A surface that mixes charged side chains, exposed backbone and small nonpolar patches asks a binder to replace the water around its polar groups while fitting closely against the rest. Such a site, on a phosphotransferase system EIIB component type 2/3 domain-containing protein from Alteribacter, was the target for an antibody Fv. All structures and outcomes described here were computed, and none was measured.

Target: MKQPITIAVVCGQGMGTSLWLKIQTENVLKSIGISAYVQQIDLGTLPSVHPDVAISVSYMKSKVEGHARSTIFIDNLLQEAELKARLLENPFVNEVKG

Starting Fv: VH: DVQLQESGPSLVKPSQTLSLTCSVTGDSVTRDYWSWIRKFPGNRLEYMGYVNPKGDAYYNPSLKSRISITRDTSKNQYYLDLNSVTTEDTATYYCANRNLDYWGQGTLVTVSA VL: DIVLTQSPATLSVTPGNSVSLSCRASQSIQVILHWYQQKSHESPRLLIKFASMRMSGIPSRFSGSGSGTDFTLSINSVETEDFGMYFCQQAYSLPYTFGGGTKLEIK

In silico complex, binder last:
């Protein structure tokens, strides 16, 4: 049975931004029919969780890379289209669709 | 789909090295982190460690001086070597991906003189 | 290491009744706790991730709750196929650790 992927959303700043990113990621995944578990994860806990996908903002790249199977970095948090495009090109997201 | 299969000896003598192989199908061994877990008699589970896509490993500190986890990308396999075993290492050994979504069937290894 | 304490060790239930299994962590692990089922002679089967996120293919009678140190797996209207061992596992810090398990058995 194909298992849903685990997606962590990670922000270095306030809880509101991380929650917003989580909600947007969930909405985009639902709109493209992908089953995934999205969870807010602190930067310090991310290496242990080691999700299939870590989503963060571009300026966090050096702190997030290496702590997930794949990473997505967003330049503009207000642009759902950017997030959707990055999710659709992600190899683990593509392998789970269907 | 990803499938994992453990193989190796079912009986190992004390002080020897326990060596197991995990064969991975349905994914490349280089595309995930790959783990070993063991279950002792009495149902206690212990996470032993993993090997990452670059071939680097993490080991549970409780096993650090005795454990080695390696991979062979050409065979799509990864391995457990546990040195200097005692009867306390008798357990069912499982391979799994790092996040424990996929498990092998497990193989019982008995350490006995 | 983070210690996970499961209770009770054994839970006897008549099919059709509901049960709750407890897992307590020695420190806060937020919601980073997973639940597994293991039947005799089988490998563990992941039921729930992150305390409450049920995996695909897991019956809706399984649900999880909790955060911090206290976590519960609930099985509503237990079926005969549900008997076996249940383990909690934390991924908050390495090494990952497991609870001692709860055996669910027929009353």
């Amino acid at each position: 049975m194909k298992q849903p992927i685990t997606i962590a959303v990670v922000c270095g700043q306030g809880m509101g931004t991380s929650l917003w990113l989580k909600i947007q990621t969930e909405n985009v995944l639902k709109s493209i029919g992908i089953s995934a578990y999205v969870q807010q994860i602190d930067l310090g806990t991310l290496p242990s969780v080691h999700p299939d996908v870590a989503i963060s903002v571009s300026y966090m790249k050096s702190k997030v890379e290496g702590h997930a199977r794949s990473t997505i970095f967003i330049d503009n948090l207000l642009q759902e289209a950017e997030l959707k495009a990055r999710l659709l090109e992600n190899p683990f997201v593509n392998e789970v669709k269907g | 789909d990803v499938q994992l299969q453990e193989s190796g000896p079912s009986l190992v003598k004390p002080s020897q090295t326990l060596s197991l192989t995990c064969s991975v199908t349905g994914d490349s061994v280089t595309r995930d982190y790959w783990s070993w877990i063991r279950k002792f008699p009495g149902n206690r589970l212990e996470y032993m460690g993993y090997v990452n896509p670059k071939g680097d490993a993490y080991y549970n500190p409780s096993l650090k001086s005795r454990i080695s986890i390696t991979r062979d990308t050409s065979k799509n396999q990864y391995y457990l070597d546990l040195n200097s075993v005692t009867t306390e290492d008798t357990a069912t050994y499982y391979c799994a991906n790092r996040n424990l979504d996929y498990w092998g069937q497990g193989t019982l290894v008995t350490v006995s003189a | 290491d983070i210690v996970l304490t499961q209770s009770p060790a054994t839970l006897s239930v008549t099919p059709g009744n509901s049960v709750s299994l407890s897992c307590r962590a020695s420190q806060s692990i937020q919601v980073i706790l997973h639940w597994y089922q293991q039947k005799s002679h089988e490998s563990p089967r992941l039921l729930i991730k992150f305390a409450s996120m049920r995996m695909s293919g897991i019956p809706s009678r399984f649900s999880g709750s909790g955060s911090g140190t206290d976590f519960t797996l609930s099985i509503n209207s237990v079926e005969t196929e549900d008997f076996g061992m249940y383990f909690c596992q934390q991924a908050y810090s390495l090494p990952y650790t497991f609870g001692g398990g709860t055996k669910l058995e027929i009353k």

Numbering is sequential along each chain. Binder residues are marked VH or VL, and unmarked residues belong to the target. In the starting design, the first current lead, VH CDR-H1 met R69 and E95, CDR-H3 met H50, VL CDR-L2 lay against T6, Y37 and Q39, and CDR-L3 reached T45 and S48.

With VH D32N + VL Y96K, the modelled interface improved. In CDR-H1, VH N32 still rested against R69 but lacked the salt bridge. In CDR-L3, VL K96 only grazed S48 and H50, where tyrosine had packed against S48 and hydrogen bonded to its backbone. New contacts from VH Y33 to A68 and R69, and from VH Y50 to H50, may have outweighed these and other losses. Both changes were carried forward, though neither could be credited alone.

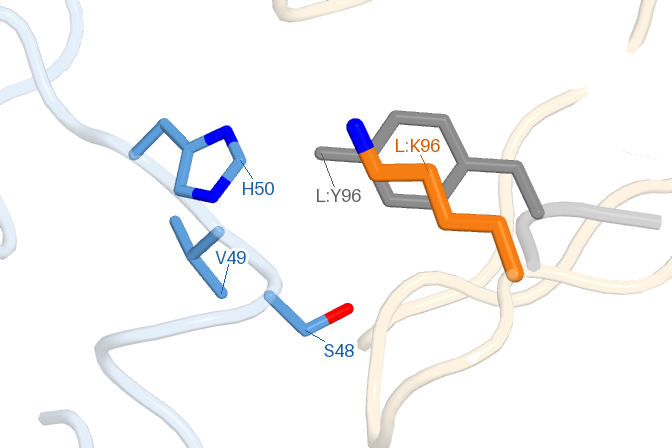
VL Y96K beside S48, V49 and H50, with the old side chain gray, the new one orange and target residues blue. In every panel, a dashed line is a polar contact in that particular model; some don't hold up in repeat predictions, and the text doesn't count them.

VH R31L + VH R98K + VL Y92F came out behind in the prediction and adopted a different pose. VH R31 had bonded to R69 through its backbone and formed a salt bridge with E95, whereas leucine found no stable partner. In CDR-H3, VH R98 had engaged H50, D52 and R69, but lysine lay against M15 and Q40. VL F92 lost the bond to T45. The two arginines may have helped fix the original orientation.

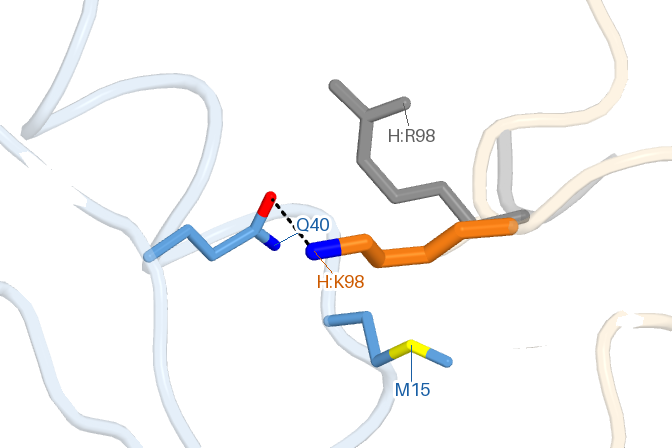
VH R98K with M15 and Q40, the old binder superposed on the new pose.

VL S93K left the prediction essentially unchanged. Serine and lysine both merely brushed S48, suggesting that this CDR-L3 side chain contributed little.

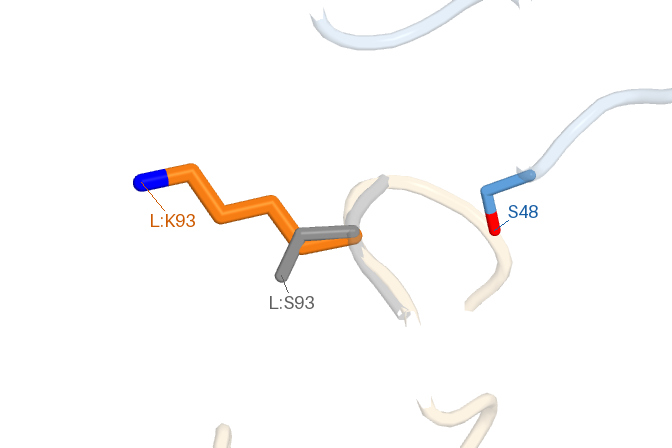
VL S93K beside S48.

VL I32V, in CDR-L1, was expected neither to help nor to hurt. Isoleucine had lightly touched I41, T45 and V49, and the shorter valine still reached the latter two. VL Y92 gained packing against T45, while VL K49 lost it against Y37.

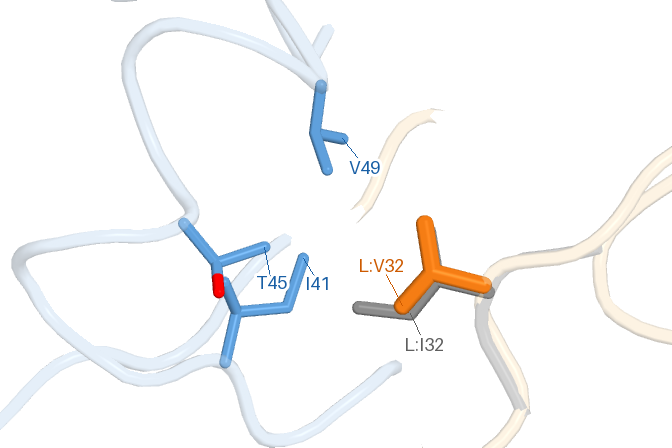
VL I32V near I41, T45 and V49.

VH R31F + VL K49S + VL F50M was less likely to bind, by the model. VH F31 could not pair with E95 and only skimmed R69. In the framework, VL S49 lost the lysine's hydrogen bond to T6 and its packing against Y37. In CDR-L2, VL M50 grazed V49, where the aromatic ring had covered T6 and Q39. Any of these losses could have contributed.

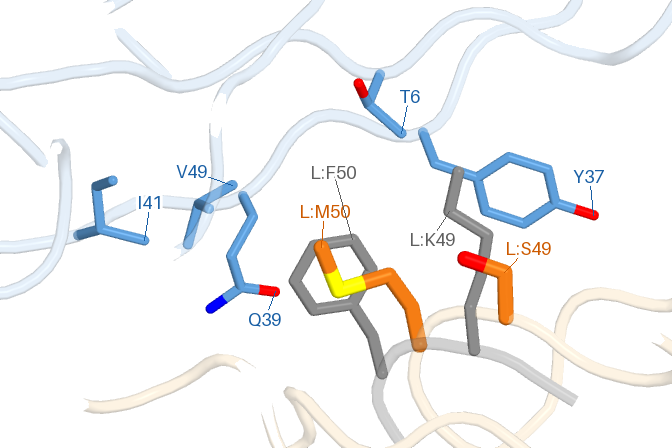
VL F50M + VL K49S near T6, Y37, Q39 and V49.

VH N32D + VH N52S + VL A91S came out ahead in the prediction. The restored VH D32 regained its salt bridge with R69, a plausible source of the gain, although it was not isolated. In CDR-H2, VH S52 gave up a faint contact with G66, while VL S91 kept the backbone hydrogen bond to S48. Elsewhere, VL F50 picked up Y37 and VL K96 bonded to the S48 backbone. This variant became the current lead.

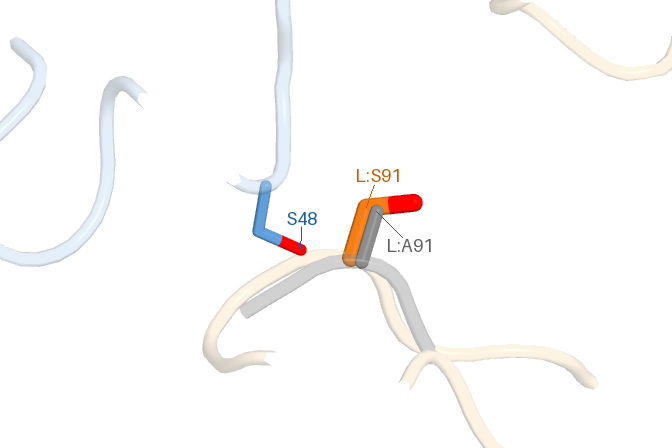
VL A91S beside S48.

VH Y33V ranked level with the current lead. Valine preserved the packing against H50 but lost the tyrosine's hydrogen bond to the G66 backbone, so that bond appeared dispensable.

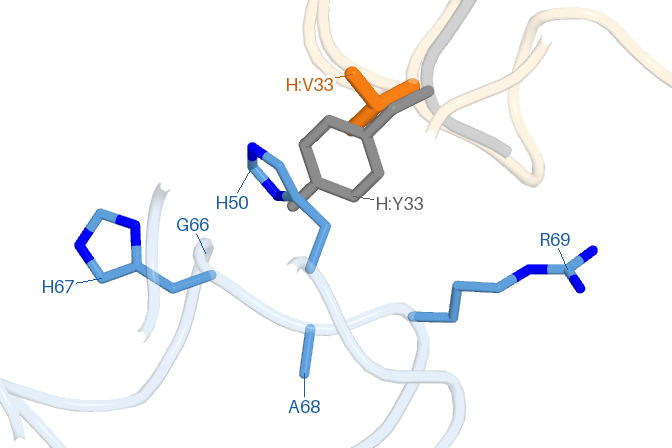
VH Y33V near H50, G66 and A68.

For VL R54F + VL Y92F, the prediction hardly moved. These positions hydrogen bonded to Y37 and T45, respectively, through their own backbones, and both bonds survived. That probably explained why the charge and the hydroxyl could be removed.

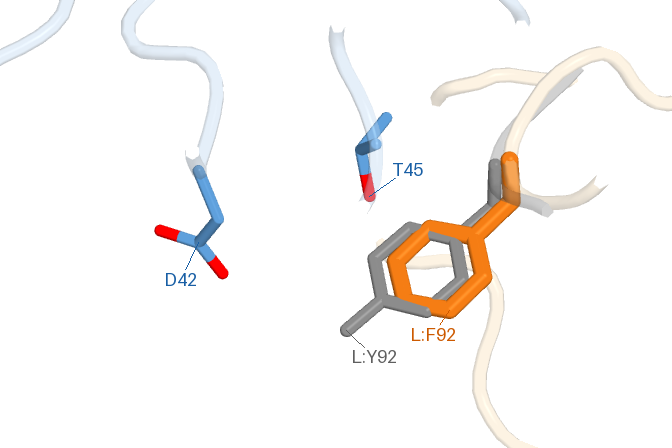
VL Y92F near D42 and T45.

VL M55H + VL S56Y + VL L94F was expected to hurt. In CDR-L2, VL H55 kept Q3 and added contacts with Y37, while VL Y56 added packing against P4 and switched its backbone bond from Q3 to Y37. In CDR-L3, however, VL F94 only brushed S48, where leucine had fitted against P47 and S48, and VL Y92 lost its bond to T45. The damage there may have outweighed the added contacts.

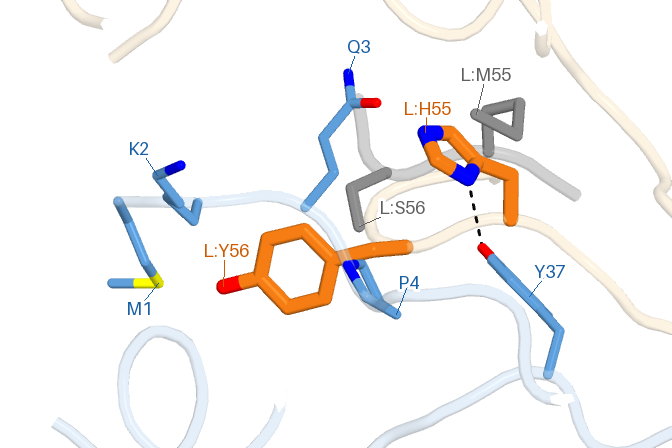
VL S56Y + VL M55H near M1, Q3, P4 and Y37.

With VH R31F + VL S91K, the modelled interface deteriorated and the pose changed. VH F31 lay against M1, having lost R69 and E95. VL K91 left S48 to bond with N94 and K97. Losing the salt bridge, or placing a long side chain where small ones had sat, could have displaced the Fv.

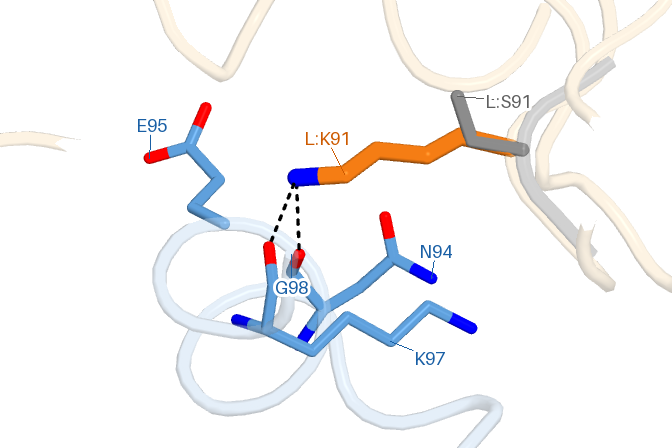
VL S91K with N94, E95 and K97, the old binder superposed on the new pose.

VH Y33S + VL F50V + VL Y92H fell behind the current lead in the prediction. VH S33 lost the G66 bond and scarcely reached H50, which VH Y50 also released. VL V50 retained Y37 but not T6 or Q39, and VL K49 lost its bond to T6. VL H92 still hydrogen bonded to T45, now through its side chain. Thinner packing was the likeliest cause.

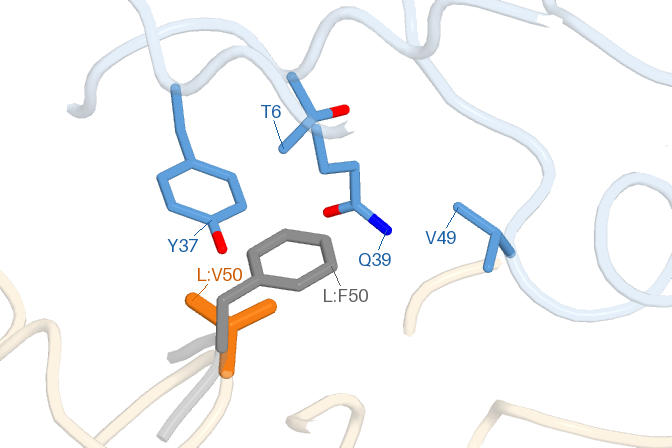
VL F50V near T6, Y37, Q39 and V49.

VH D32N + VL Y92D + VL L94S was far less likely to bind, by the model, and could not be placed reliably. The changes removed the VH D32 salt bridge to R69 and the leucine that covered P47 and S48, and put a negative charge at the position bonded to T45. Because VH N32 had been tolerated earlier, the CDR-L3 changes were the stronger suspects.

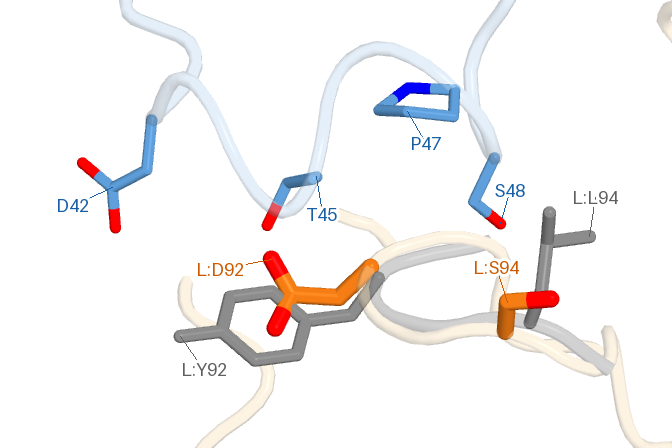
VL Y92D + VL L94S near D42, T45, P47 and S48, the variant superposed on the earlier pose.

VH D27N + VH Y33S + VL L94G came out far behind in the prediction, with no dependable pose. In the current lead, VH D27 paired with R69, VH Y33 covered H50, and VL L94 covered P47 and S48. Removing a charge and shrinking both packing residues probably weakened separate parts of the interface at once.

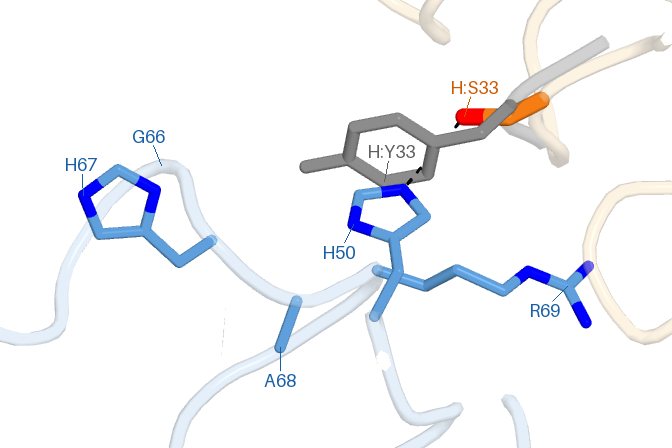
VH Y33S near H50, G66 and A68.

VH Y50L + VL F50V + VL S91A was expected to hurt severely, and its placement was uncertain. It removed the CDR-H2 ring lying against H50 and the CDR-L2 ring spanning T6, Y37 and Q39. Alanine at VL 91 had previously supported the bond to S48, so the lost aromatic surfaces were the more plausible cause.

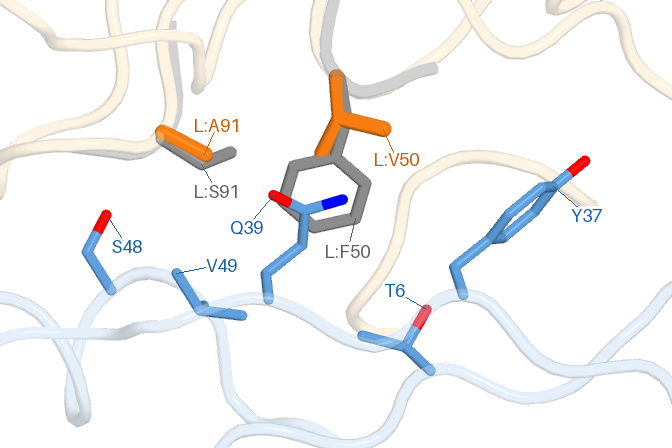
VL F50V + VL S91A near T6, Y37, Q39 and S48, the variant superposed on the earlier pose.

VH D32W alone made the modelled interface deteriorate sharply. Tryptophan still packed against R69 but could form no salt bridge, and VH R98 lost its own packing there. Since the neutral asparagine had been accommodated, bulk probably mattered beyond the loss of charge.

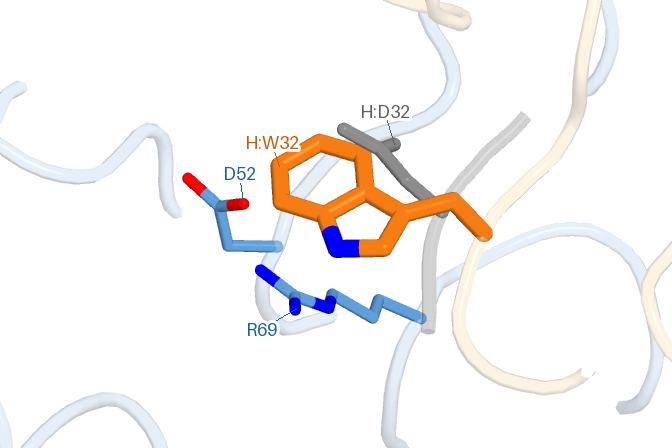
VH D32W near D52 and R69.

VH L100F, in CDR-H3, was more likely to bind, by the model, and became the current lead. Neither leucine nor phenylalanine made lasting contact with the target, and VL F50 lost its packing against Q39. The contacts did not explain the gain, though the ring may have supported the loop from within the Fv.

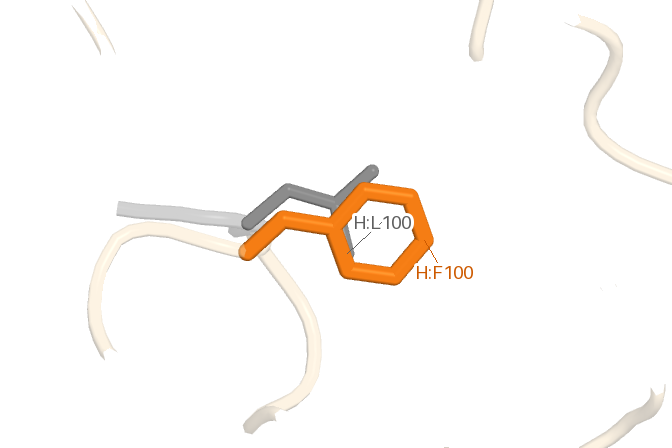
VH L100F, with no target residue close enough to be drawn.

VL S93K, made on this new background, again gave no appreciable predicted difference. Like serine, lysine only grazed S48, and the change was not kept.

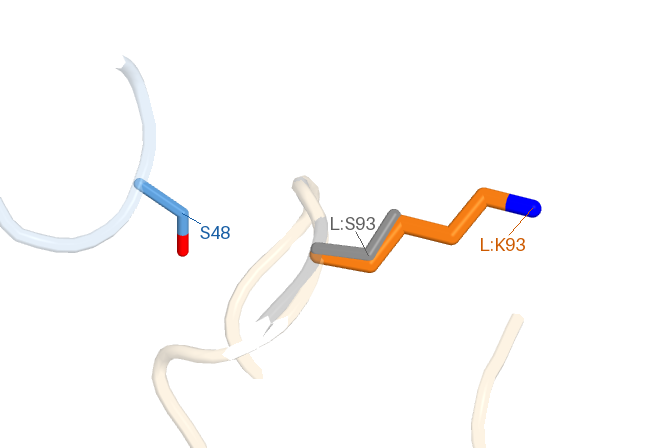
VL S93K beside S48.

The best design overall carried VH N52S + VH L100F + VL A91S + VL Y96K, with VH D32 restored. It came out far ahead of the start in the prediction, with a confidently modelled interface.

Final Fv: VH: DVQLQESGPSLVKPSQTLSLTCSVTGDSVTRDYWSWIRKFPGNRLEYMGYVSPKGDAYYNPSLKSRISITRDTSKNQYYLDLNSVTTEDTATYYCANRNFDYWGQGTLVTVSA VL: DIVLTQSPATLSVTPGNSVSLSCRASQSIQVILHWYQQKSHESPRLLIKFASMRMSGIPSRFSGSGSGTDFTLSINSVETEDFGMYFCQQSYSLPKTFGGGTKLEIK

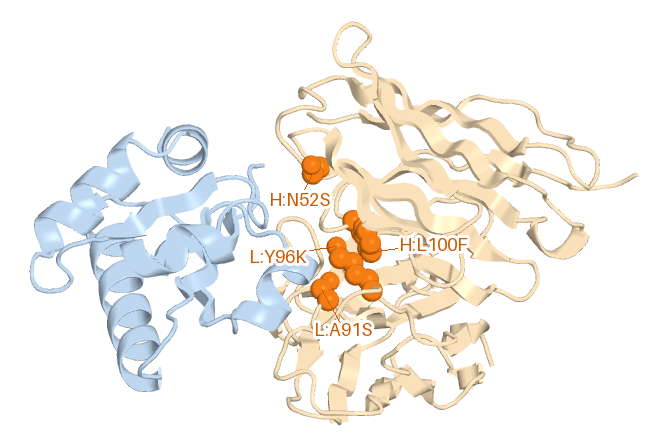
The whole final complex, with the target pale blue, the binder pale orange and side chains that differ from the start as orange spheres.

The predictions favored a binder that met the target's charges with compact acids at VH 27 and 32 for R69, and arginines at VH 31 and 98 for E95 and D52. They favored packing against H50 from VH Y50 and from tyrosine or valine at VH 33, an aromatic ring at VL 50 over T6 and Y37 beside VL K49, and leucine at VL 94 against P47 and S48. A small residue at VL 91 suited the backbone bond to S48, and phenylalanine was preferred at VH 100 despite lying off the interface. VL 32, 54, 92 and 93 tolerated some substitution. The clearest thing to avoid was tryptophan at VH 32. Variants that replaced VH R31, VL F50 or VL L94 also consistently fell behind in the prediction, although those changes were only ever tested alongside others.